# Fitting a nanobody to a bacterial PIN family toxin

The surface this nanobody covers is largely helical, with a patch of aromatic and aliphatic side chains beside a region rich in charged ones. It belongs to a bacterial protein of the PIN family, the putative toxin component of a toxin-antitoxin system.

Target sequence: MKAVLDTSVLVSGIFWGGQPLKLLELWKKDEIDLLASESILDEYLRTIHRLAQQANRLDLYRAWALMLPSRLRLVTVKKSFKLCRDHDDDMFIDCAISGKAHYIVTGDRDLLVLKQVMSVRIADVKNFLLLI

Starting nanobody (VHH, 120 residues): QVKLQQSGGGLVQPGGSLRLSCAASESIENANVVGWYRQAPGNQRELVATIISEDLINYADSVKGRFTISRDNAKNTVYLQMNNLEPGDTAVYYCNLERIISSRRTAEYWGQGTQVTVSS

Predicted structure:
Amino acid sequence: MKAVLDTSVLVSGIFWGGQPLKLLELWKKDEIDLLASESILDEYLRTIHRLAQQANRLDLYRAWALMLPSRLRLVTVKKSFKLCRDHDDDMFIDCAISGKAHYIVTGDRDLLVLKQVMSVRIADVKNFLLLI
Amino acid sequence: QVKLQQSGGGLVQPGGSLRLSCAASESIENANVVGWYRQAPGNQRELVATIISEDLINYADSVKGRFTISRDNAKNTVYLQMNNLEPGDTAVYYCNLERIISSRRTAEYWGQGTQVTVSS
């Protein structure tokens, strides 16, 4: 099972827990593969850094900055499909298609309204966890 | 659109205590950074405290040990307990909610402000 996470799903698991944390635990057990492009990884790291800094926990950022590049399946994006109203969200679709992901996991309604792009399904965390 | 309704505040003598509340119209449980800011007349708004989760809290140096931020996710409410108040704590206090979407996109919401006056 290959998935691309939007940034808010990843950081919610890291900083807030709950269902997004359960998804990250499956990933740590190698039960799912998480794909990311270089642009997505950069956004993950910048967002984790900002949140860790706000909490005065840069140790948390440093741990994730070591782990993410080594554990994510990095994907070279071949084509941009330019499907989203906010072009910053296009990178998740582009990565998922180029990497042949089964899912994009997101809470973003602009992505969820698409339901599916080619062979890639778009689901929230709760529904993703129920389907696997 | 999240609405933030503040309550609490008022006039108190030095050494006194107050508890501020900030009720959100939506869930604040995940991907929301909540904070308290204050602004005294003639000054810039300054950070007082932030809470990401129960274990991820940050305080301004001037309030450490005297103020405690907390949240009740079931009530969608954030609190600021202010103890051992000093005249220098006199300000309008604002709650702030920052909803994280991406590194470039956050939605930011402010409460209406609550006056705190510490006067002998």

Numbering is sequential along each chain and follows no antibody scheme. All structures and effects on binding here are computational predictions, not measurements.

In the starting design, the binder's CDR1 meets target Trp16, while CDR2 lies across target Phe15, Trp16, Leu51 and Ala55. CDR3 forms salt bridges with target Arg50, Asp86, Asp88, Asp89 and Asp108. Every replacement is in the binder, and each mutant is built from the running best and compared with it.

## 1. p.Leu56Phe

For p.Leu56Phe, the computed call is better binding. The CDR2 leucine rests against target Phe15, Ala55 and Arg57. Phenylalanine keeps these neighbours and also reaches target Leu60, so the larger ring probably fills this hydrophobic corner more fully. Elsewhere, binder Asn58, Ile100 and Ser103 gain contacts with target Asn56, Trp16 and Phe92, respectively. Phe56 is carried forward.

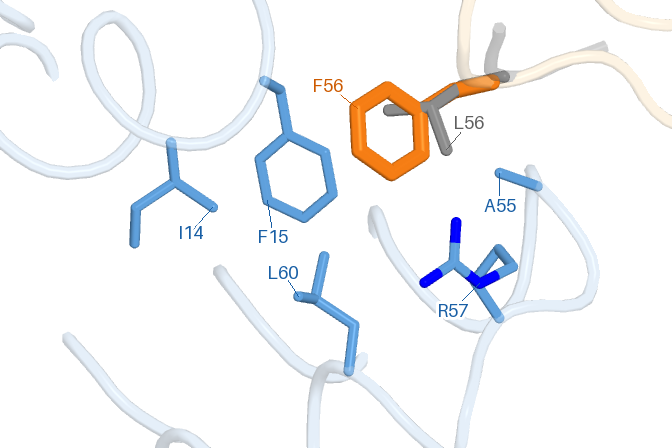
The p.Leu56Phe site, with the old side chain gray, the new one orange, and target Ile14, Phe15, Ala55, Arg57 and Leu60 blue. In every panel, a dashed line is a polar contact in that particular model; some don't hold up in repeat predictions, and the text doesn't count them.

## 2. p.Ser53Met

The p.Ser53Met mutant is predicted to be a large regression from the running best. In CDR2, Ser53 hydrogen-bonds to the backbone of target Phe15. Methionine lacks the hydroxyl and needs more room, either of which could explain why the mutant cannot be placed reliably on the target. Serine stays.

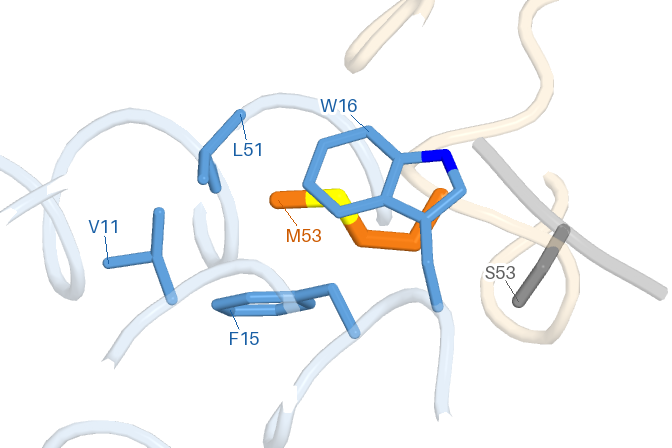
The p.Ser53Met mutant laid onto the earlier design's pose, beside target Val11, Phe15, Trp16 and Leu51.

## 3. p.Asn30Pro, p.Ile57Lys and p.Asn58Tyr

With p.Asn30Pro, p.Ile57Lys and p.Asn58Tyr, modelled recognition of the target is far poorer. Beforehand, Asn30 in CDR1 grazes target Trp16. In CDR2, Ile57 brushes target Ala55, and Asn58 lies against target Ala55 and Asn56. Proline restricts the backbone, lysine adds charge and tyrosine adds bulk, but no dependable complex emerges to show which matters. None is kept.

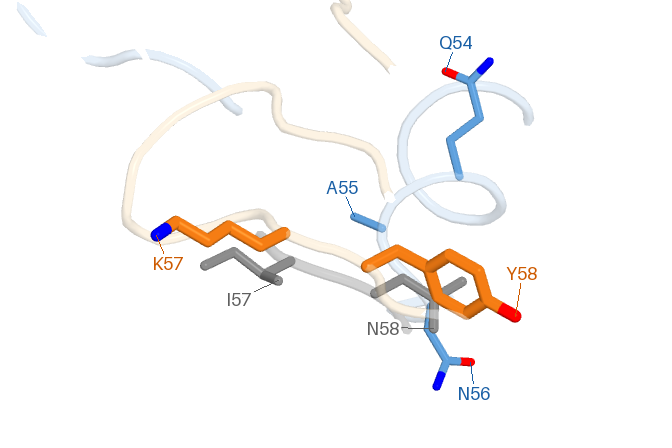
Replacements p.Asn58Tyr and p.Ile57Lys near target Gln54, Ala55 and Asn56.

## 4. p.Ile52Arg, p.Ser103Phe and p.Arg105Pro

Judged against the running best, the mutant with p.Ile52Arg, p.Ser103Phe and p.Arg105Pro has a far looser predicted hold. Ile52 in CDR2 nestles among target Phe15, Trp16 and Leu51, an unwelcoming setting for a charge. In CDR3, the replacements remove Ser103, which hydrogen-bonds to target Asp89, and Arg105, which pairs with target Asp86. The mutant's placement is uncertain, and any of these changes could be responsible. All are discarded.

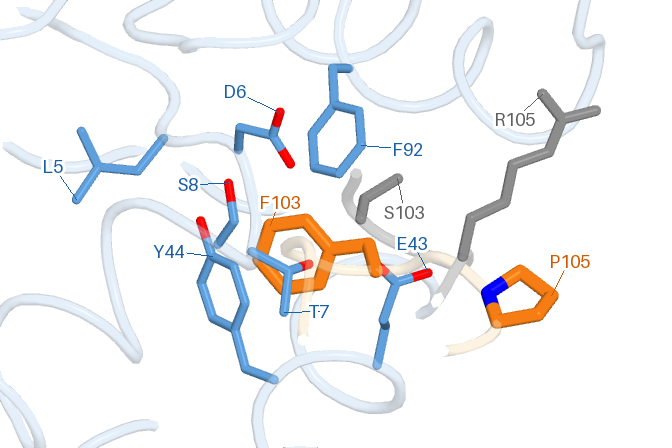
Replacements p.Ser103Phe and p.Arg105Pro laid onto the earlier design's pose, with target residues including Thr7, Glu43 and Phe92.

## 5. p.Ile52Arg, p.Ile100Leu and p.Arg104Glu

Together, p.Ile52Arg, p.Ile100Leu and p.Arg104Glu are expected to give a far poorer binder. Arginine again replaces a residue in the hydrophobic patch. Leucine reshapes a CDR3 side chain that touches target Trp16 and Leu51, and glutamate reverses a charge paired with target Glu43. No convincing binding mode is found. Arg52 is a suspect shared with the previous mutant, although it is never tested alone. The running best stands.

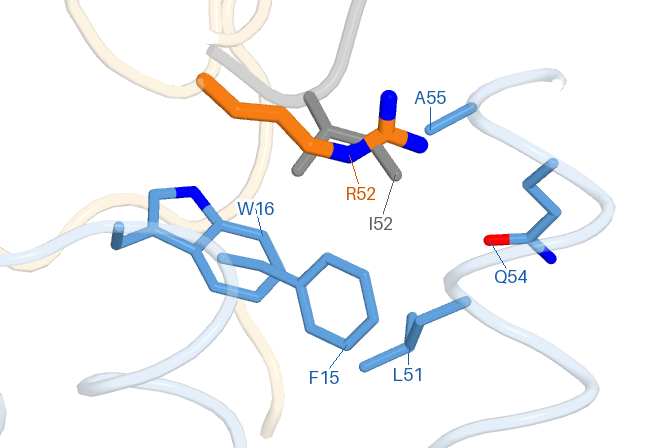
Replacement p.Ile52Arg among target Phe15, Trp16, Leu51, Gln54 and Ala55.

## 6. p.Arg104Ala

For p.Arg104Ala, the computed call is about the same binding. The CDR3 arginine forms a salt bridge with target Glu43 and touches target Asp88 and Met91, but also sits near the like charge of target Arg46. Alanine still touches Glu43 and hydrogen-bonds to it through its backbone, while binder Ile100 and Ser103 lose contact with target Trp16 and Phe92, respectively. Relief from repulsion may offset these losses. With no gain, Arg104 stays.

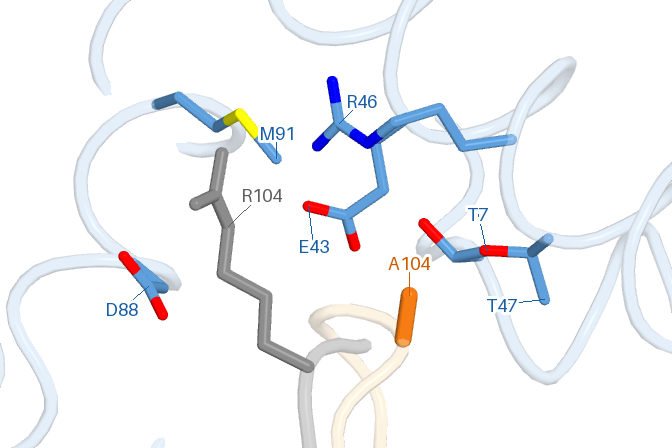
Replacement p.Arg104Ala with target residues including Glu43, Arg46, Asp88 and Met91.

## 7. p.Ile52Met

The p.Ile52Met mutant is a predicted improvement on the running best. Like isoleucine, methionine contacts target Phe15, Trp16 and Leu51, and its backbone hydrogen-bonds to Trp16. Binder Asn30 now meets target Ser12, and binder Asn58 trades its packing for a hydrogen bond to the backbone of target Gln54, while binder Glu98 loses its bond to that glutamine. These exchanges do not clearly explain the gain, though a flexible, unbranched chain may fit more easily. Met52 is carried forward with Phe56.

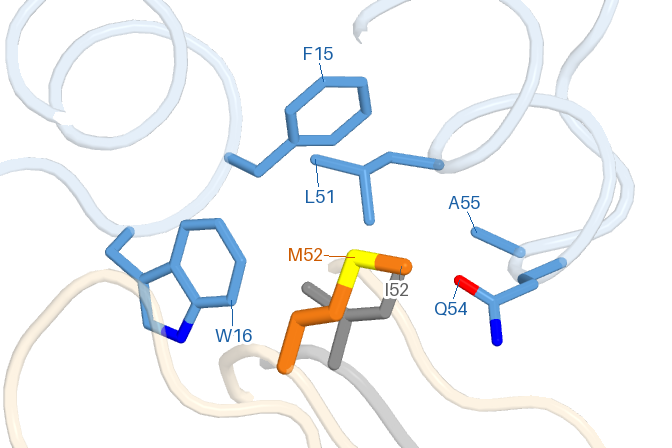
Replacement p.Ile52Met among target Phe15, Trp16, Leu51, Gln54 and Ala55.

## 8. p.Ser53Tyr

In the p.Ser53Tyr mutant, predicted recognition of the target is far poorer. Tyrosine leans on target Trp16, and binder Met52 gains contact with target Ala55, but the serine's hydrogen bond to the backbone of target Phe15 disappears. Taken with p.Ser53Met, this suggests that a larger side chain cannot make up for a small, well-placed hydroxyl. Ser53 is retained.

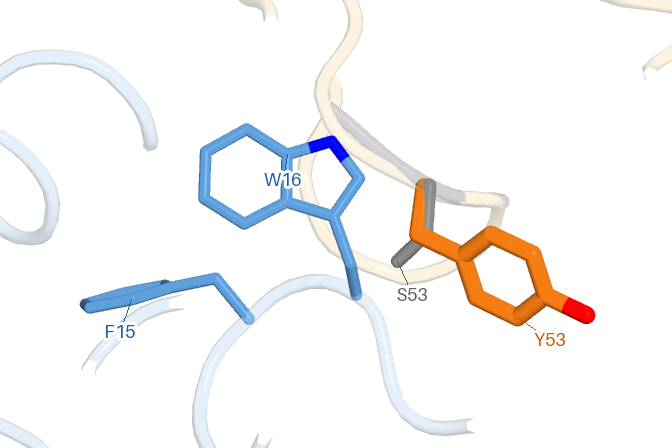
Replacement p.Ser53Tyr beside target Phe15 and Trp16.

## 9. p.Met52Phe, p.Glu98Phe and p.Ser103Asn

Against the running best, p.Met52Phe, p.Glu98Phe and p.Ser103Asn give a much looser modelled hold. A rigid ring replaces the flexible methionine, and the loss of Glu98 removes CDR3's salt bridge to target Arg50. Asparagine may also disturb the hydrogen bonds from Ser103 to target Glu43 and Arg46. There is no trustworthy arrangement to inspect, and the effects cannot be separated. The mutant is set aside.

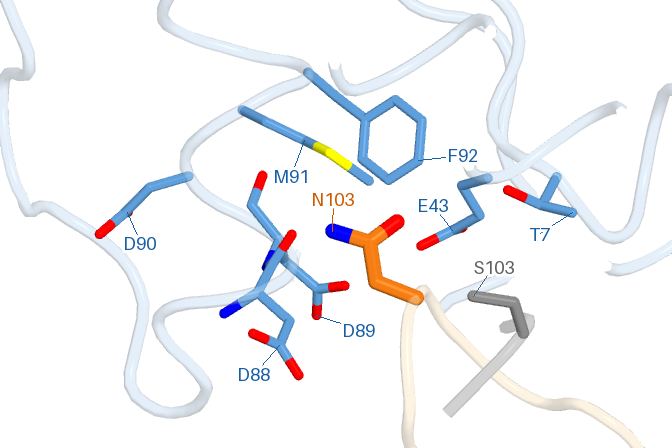
Replacement p.Ser103Asn laid onto the earlier design's pose, with target residues including Glu43, Asp88, Asp89 and Phe92.

## 10. p.Thr50Gly

With p.Thr50Gly, the nanobody is expected to be a poorer binder than the running best. Neither residue at this CDR2 position makes a persistent target contact here, so direct contacts do not explain the result. Binder Asn58 does lose its bond to the backbone of target Gln54, and binder Ser103 its packing against target Glu43. Glycine may loosen the structure supporting the loops. Thr50 stays.

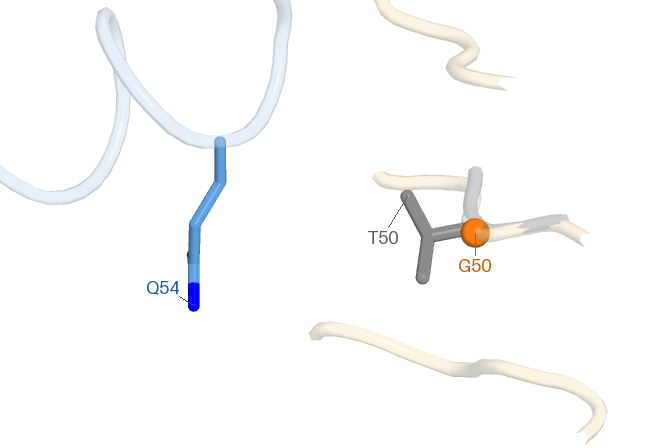
Replacement p.Thr50Gly with target Gln54.

## 11. p.Asn30Met, p.Asn32Thr and p.Met52Tyr

For p.Asn30Met, p.Asn32Thr and p.Met52Tyr, the computed call is better binding. In CDR1, Met30 extends the contact with target Ser12 to Val9 and Pro20, nonpolar partners that suit methionine. Thr32 preserves the backbone hydrogen bond to target Trp16. Between them, binder Ala31 now touches target Ser8 and bonds through its backbone to target Ser12.

In CDR2, Tyr52 keeps the methionine's contacts, adds target Gln54 and Ala55, and hydrogen-bonds to the backbone of target Leu51. Binder Ser53 gains contact with target Trp16, while binder Phe56 and Ser103 lose some packing. Both CDR1 and CDR2 plausibly contribute, but no single replacement can take the credit. All three are carried forward.

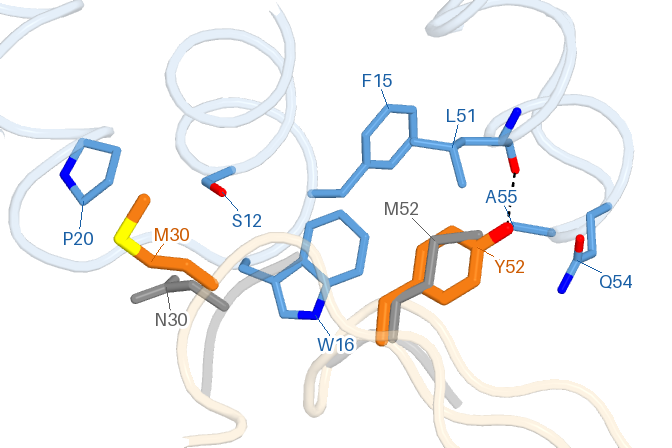
Replacements p.Met52Tyr and p.Asn30Met with target residues including Ser12, Phe15, Trp16, Pro20 and Leu51.

## 12. p.Met30Asn, p.Tyr52Ile and p.Phe56Leu

The combination of p.Met30Asn, p.Tyr52Ile and p.Phe56Leu is a large predicted regression. Binder Asn30 only skims the surface, and its neighbour Ala31 loses target Ser8 and Ser12. Binder Ile52 lacks the bond to the backbone of target Leu51, and binder Leu56 falls short of target Leu60. This mutant differs from the start only by Thr32, so that replacement alone cannot sustain the gains. The reversions are dropped.

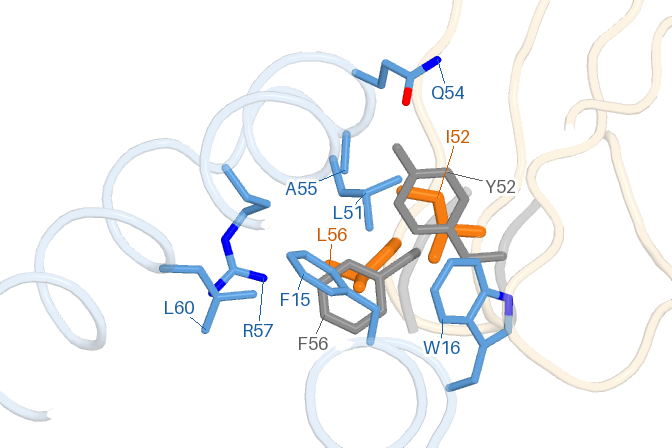
Replacements p.Tyr52Ile and p.Phe56Leu with target residues including Phe15, Trp16, Leu51, Arg57 and Leu60.

## 13. p.Phe56Gly

In the p.Phe56Gly mutant, modelled recognition is far poorer. The ring's contacts with target Phe15, Arg57 and Leu60 vanish, and glycine makes no lasting ones of its own. Binder Tyr52 also loses its packing against target Phe15 and Trp16 and its bond to the backbone of target Leu51. Phe56 thus appears both to cover the target and to help seat the tyrosine, and it is retained.

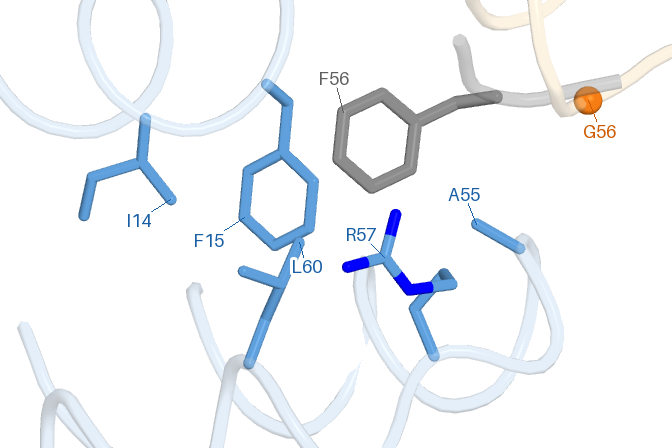
Replacement p.Phe56Gly beside target Ile14, Phe15, Ala55, Arg57 and Leu60.

## 14. p.Tyr52Ile, p.Ile100Phe and p.Arg105Asn

Judged against the running best, the mutant with p.Tyr52Ile, p.Ile100Phe and p.Arg105Asn has a far looser predicted hold. Binder Ile52 gives up target Gln54, Ala55 and the hydrogen bond to Leu51, while binder Phe100 touches target Leu51 just as isoleucine does. Asn105 scarcely reaches target Asp86, whereas arginine forms salt bridges with target Asp86, Asp89 and Asp108. The nanobody shifts, and CDR1 loses contacts at target Ser8, Val9 and Ser12, though new ones form elsewhere. Lost packing and lost charge pairing may both contribute. Nothing is carried forward.

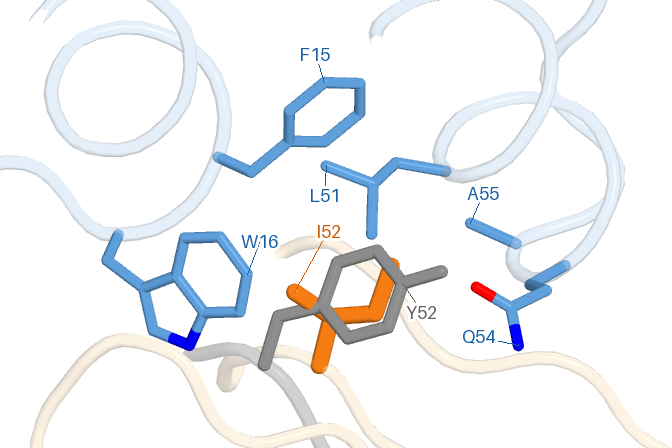
Replacement p.Tyr52Ile among target Phe15, Trp16, Leu51, Gln54 and Ala55.

## 15. p.Tyr52Met, p.Asn58Gln and p.Ser102Glu

Together, p.Tyr52Met, p.Asn58Gln and p.Ser102Glu are expected to give a poorer binder than the running best. Binder Met52 loses target Ala55 and the bond to the backbone of target Leu51. Binder Gln58 exchanges hydrogen bonds with target Gln54 and Asn56 for one to the backbone of target Ala55. In CDR3, where Ser102 makes only glancing contact, glutamate presses against target Glu43 and Asp88, which probably repel it. Each replacement's share is unresolved, and none is kept.

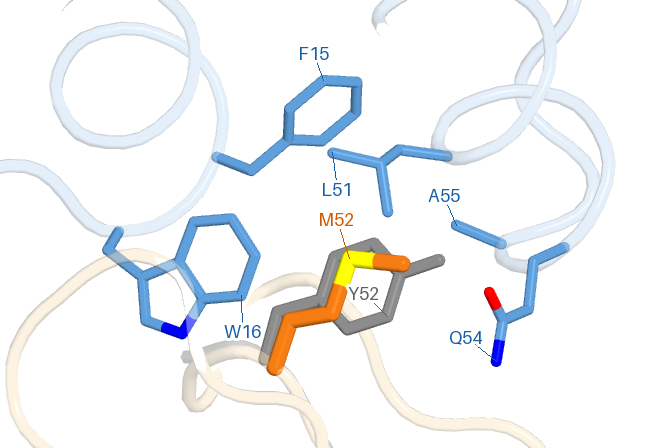
Replacement p.Tyr52Met among target Phe15, Trp16, Leu51, Gln54 and Ala55.

## The resulting design

The overall best is mutant 11, which is predicted to bind far better than the starting design. Relative to the start, it carries p.Asn30Met, p.Asn32Thr, p.Ile52Tyr and p.Leu56Phe.

Final sequence: QVKLQQSGGGLVQPGGSLRLSCAASESIEMATVVGWYRQAPGNQRELVATIYSEDFINYADSVKGRFTISRDNAKNTVYLQMNNLEPGDTAVYYCNLERIISSRRTAEYWGQGTQVTVSS

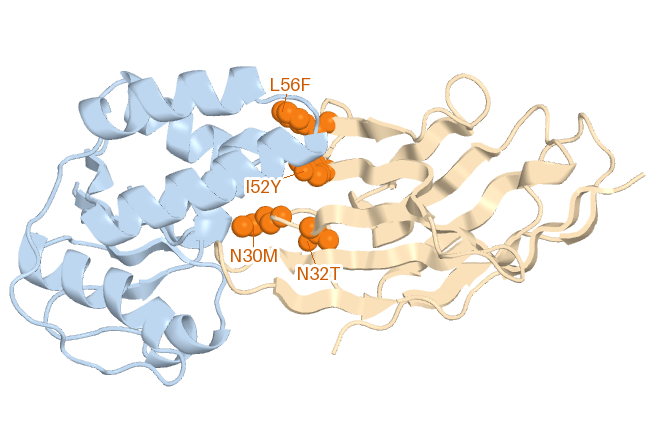
The whole final complex, with the target pale blue, the binder pale orange, and side chains that differ from the start as orange spheres.

## What this target wants from a binder

The predictions favor a CDR2 that closely covers the target's hydrophobic patch around Phe15, Trp16, Leu51 and Leu60. The clearest evidence, from single replacements, supports an aromatic ring at binder position 56 and a small hydrogen-bonding serine at 53. At binder position 52, methionine is preferred to isoleucine. The best combination has tyrosine there, with a nonpolar Met30 and a Thr32 that keeps CDR1's backbone bond to target Trp16.

On the charged side, the favored designs keep binder Glu98 opposite target Arg50, a small polar Ser103, and Arg105 facing the target's aspartates, although these positions are changed only in combinations. Binder Arg104 appears dispensable.

The predictions argue against bulk at binder position 53 and glycine at 50 or 56. More tentatively, they also argue against a positive charge at 52 and against acidic side chains at 102 or 104, close to the target's own Glu43 and Asp88.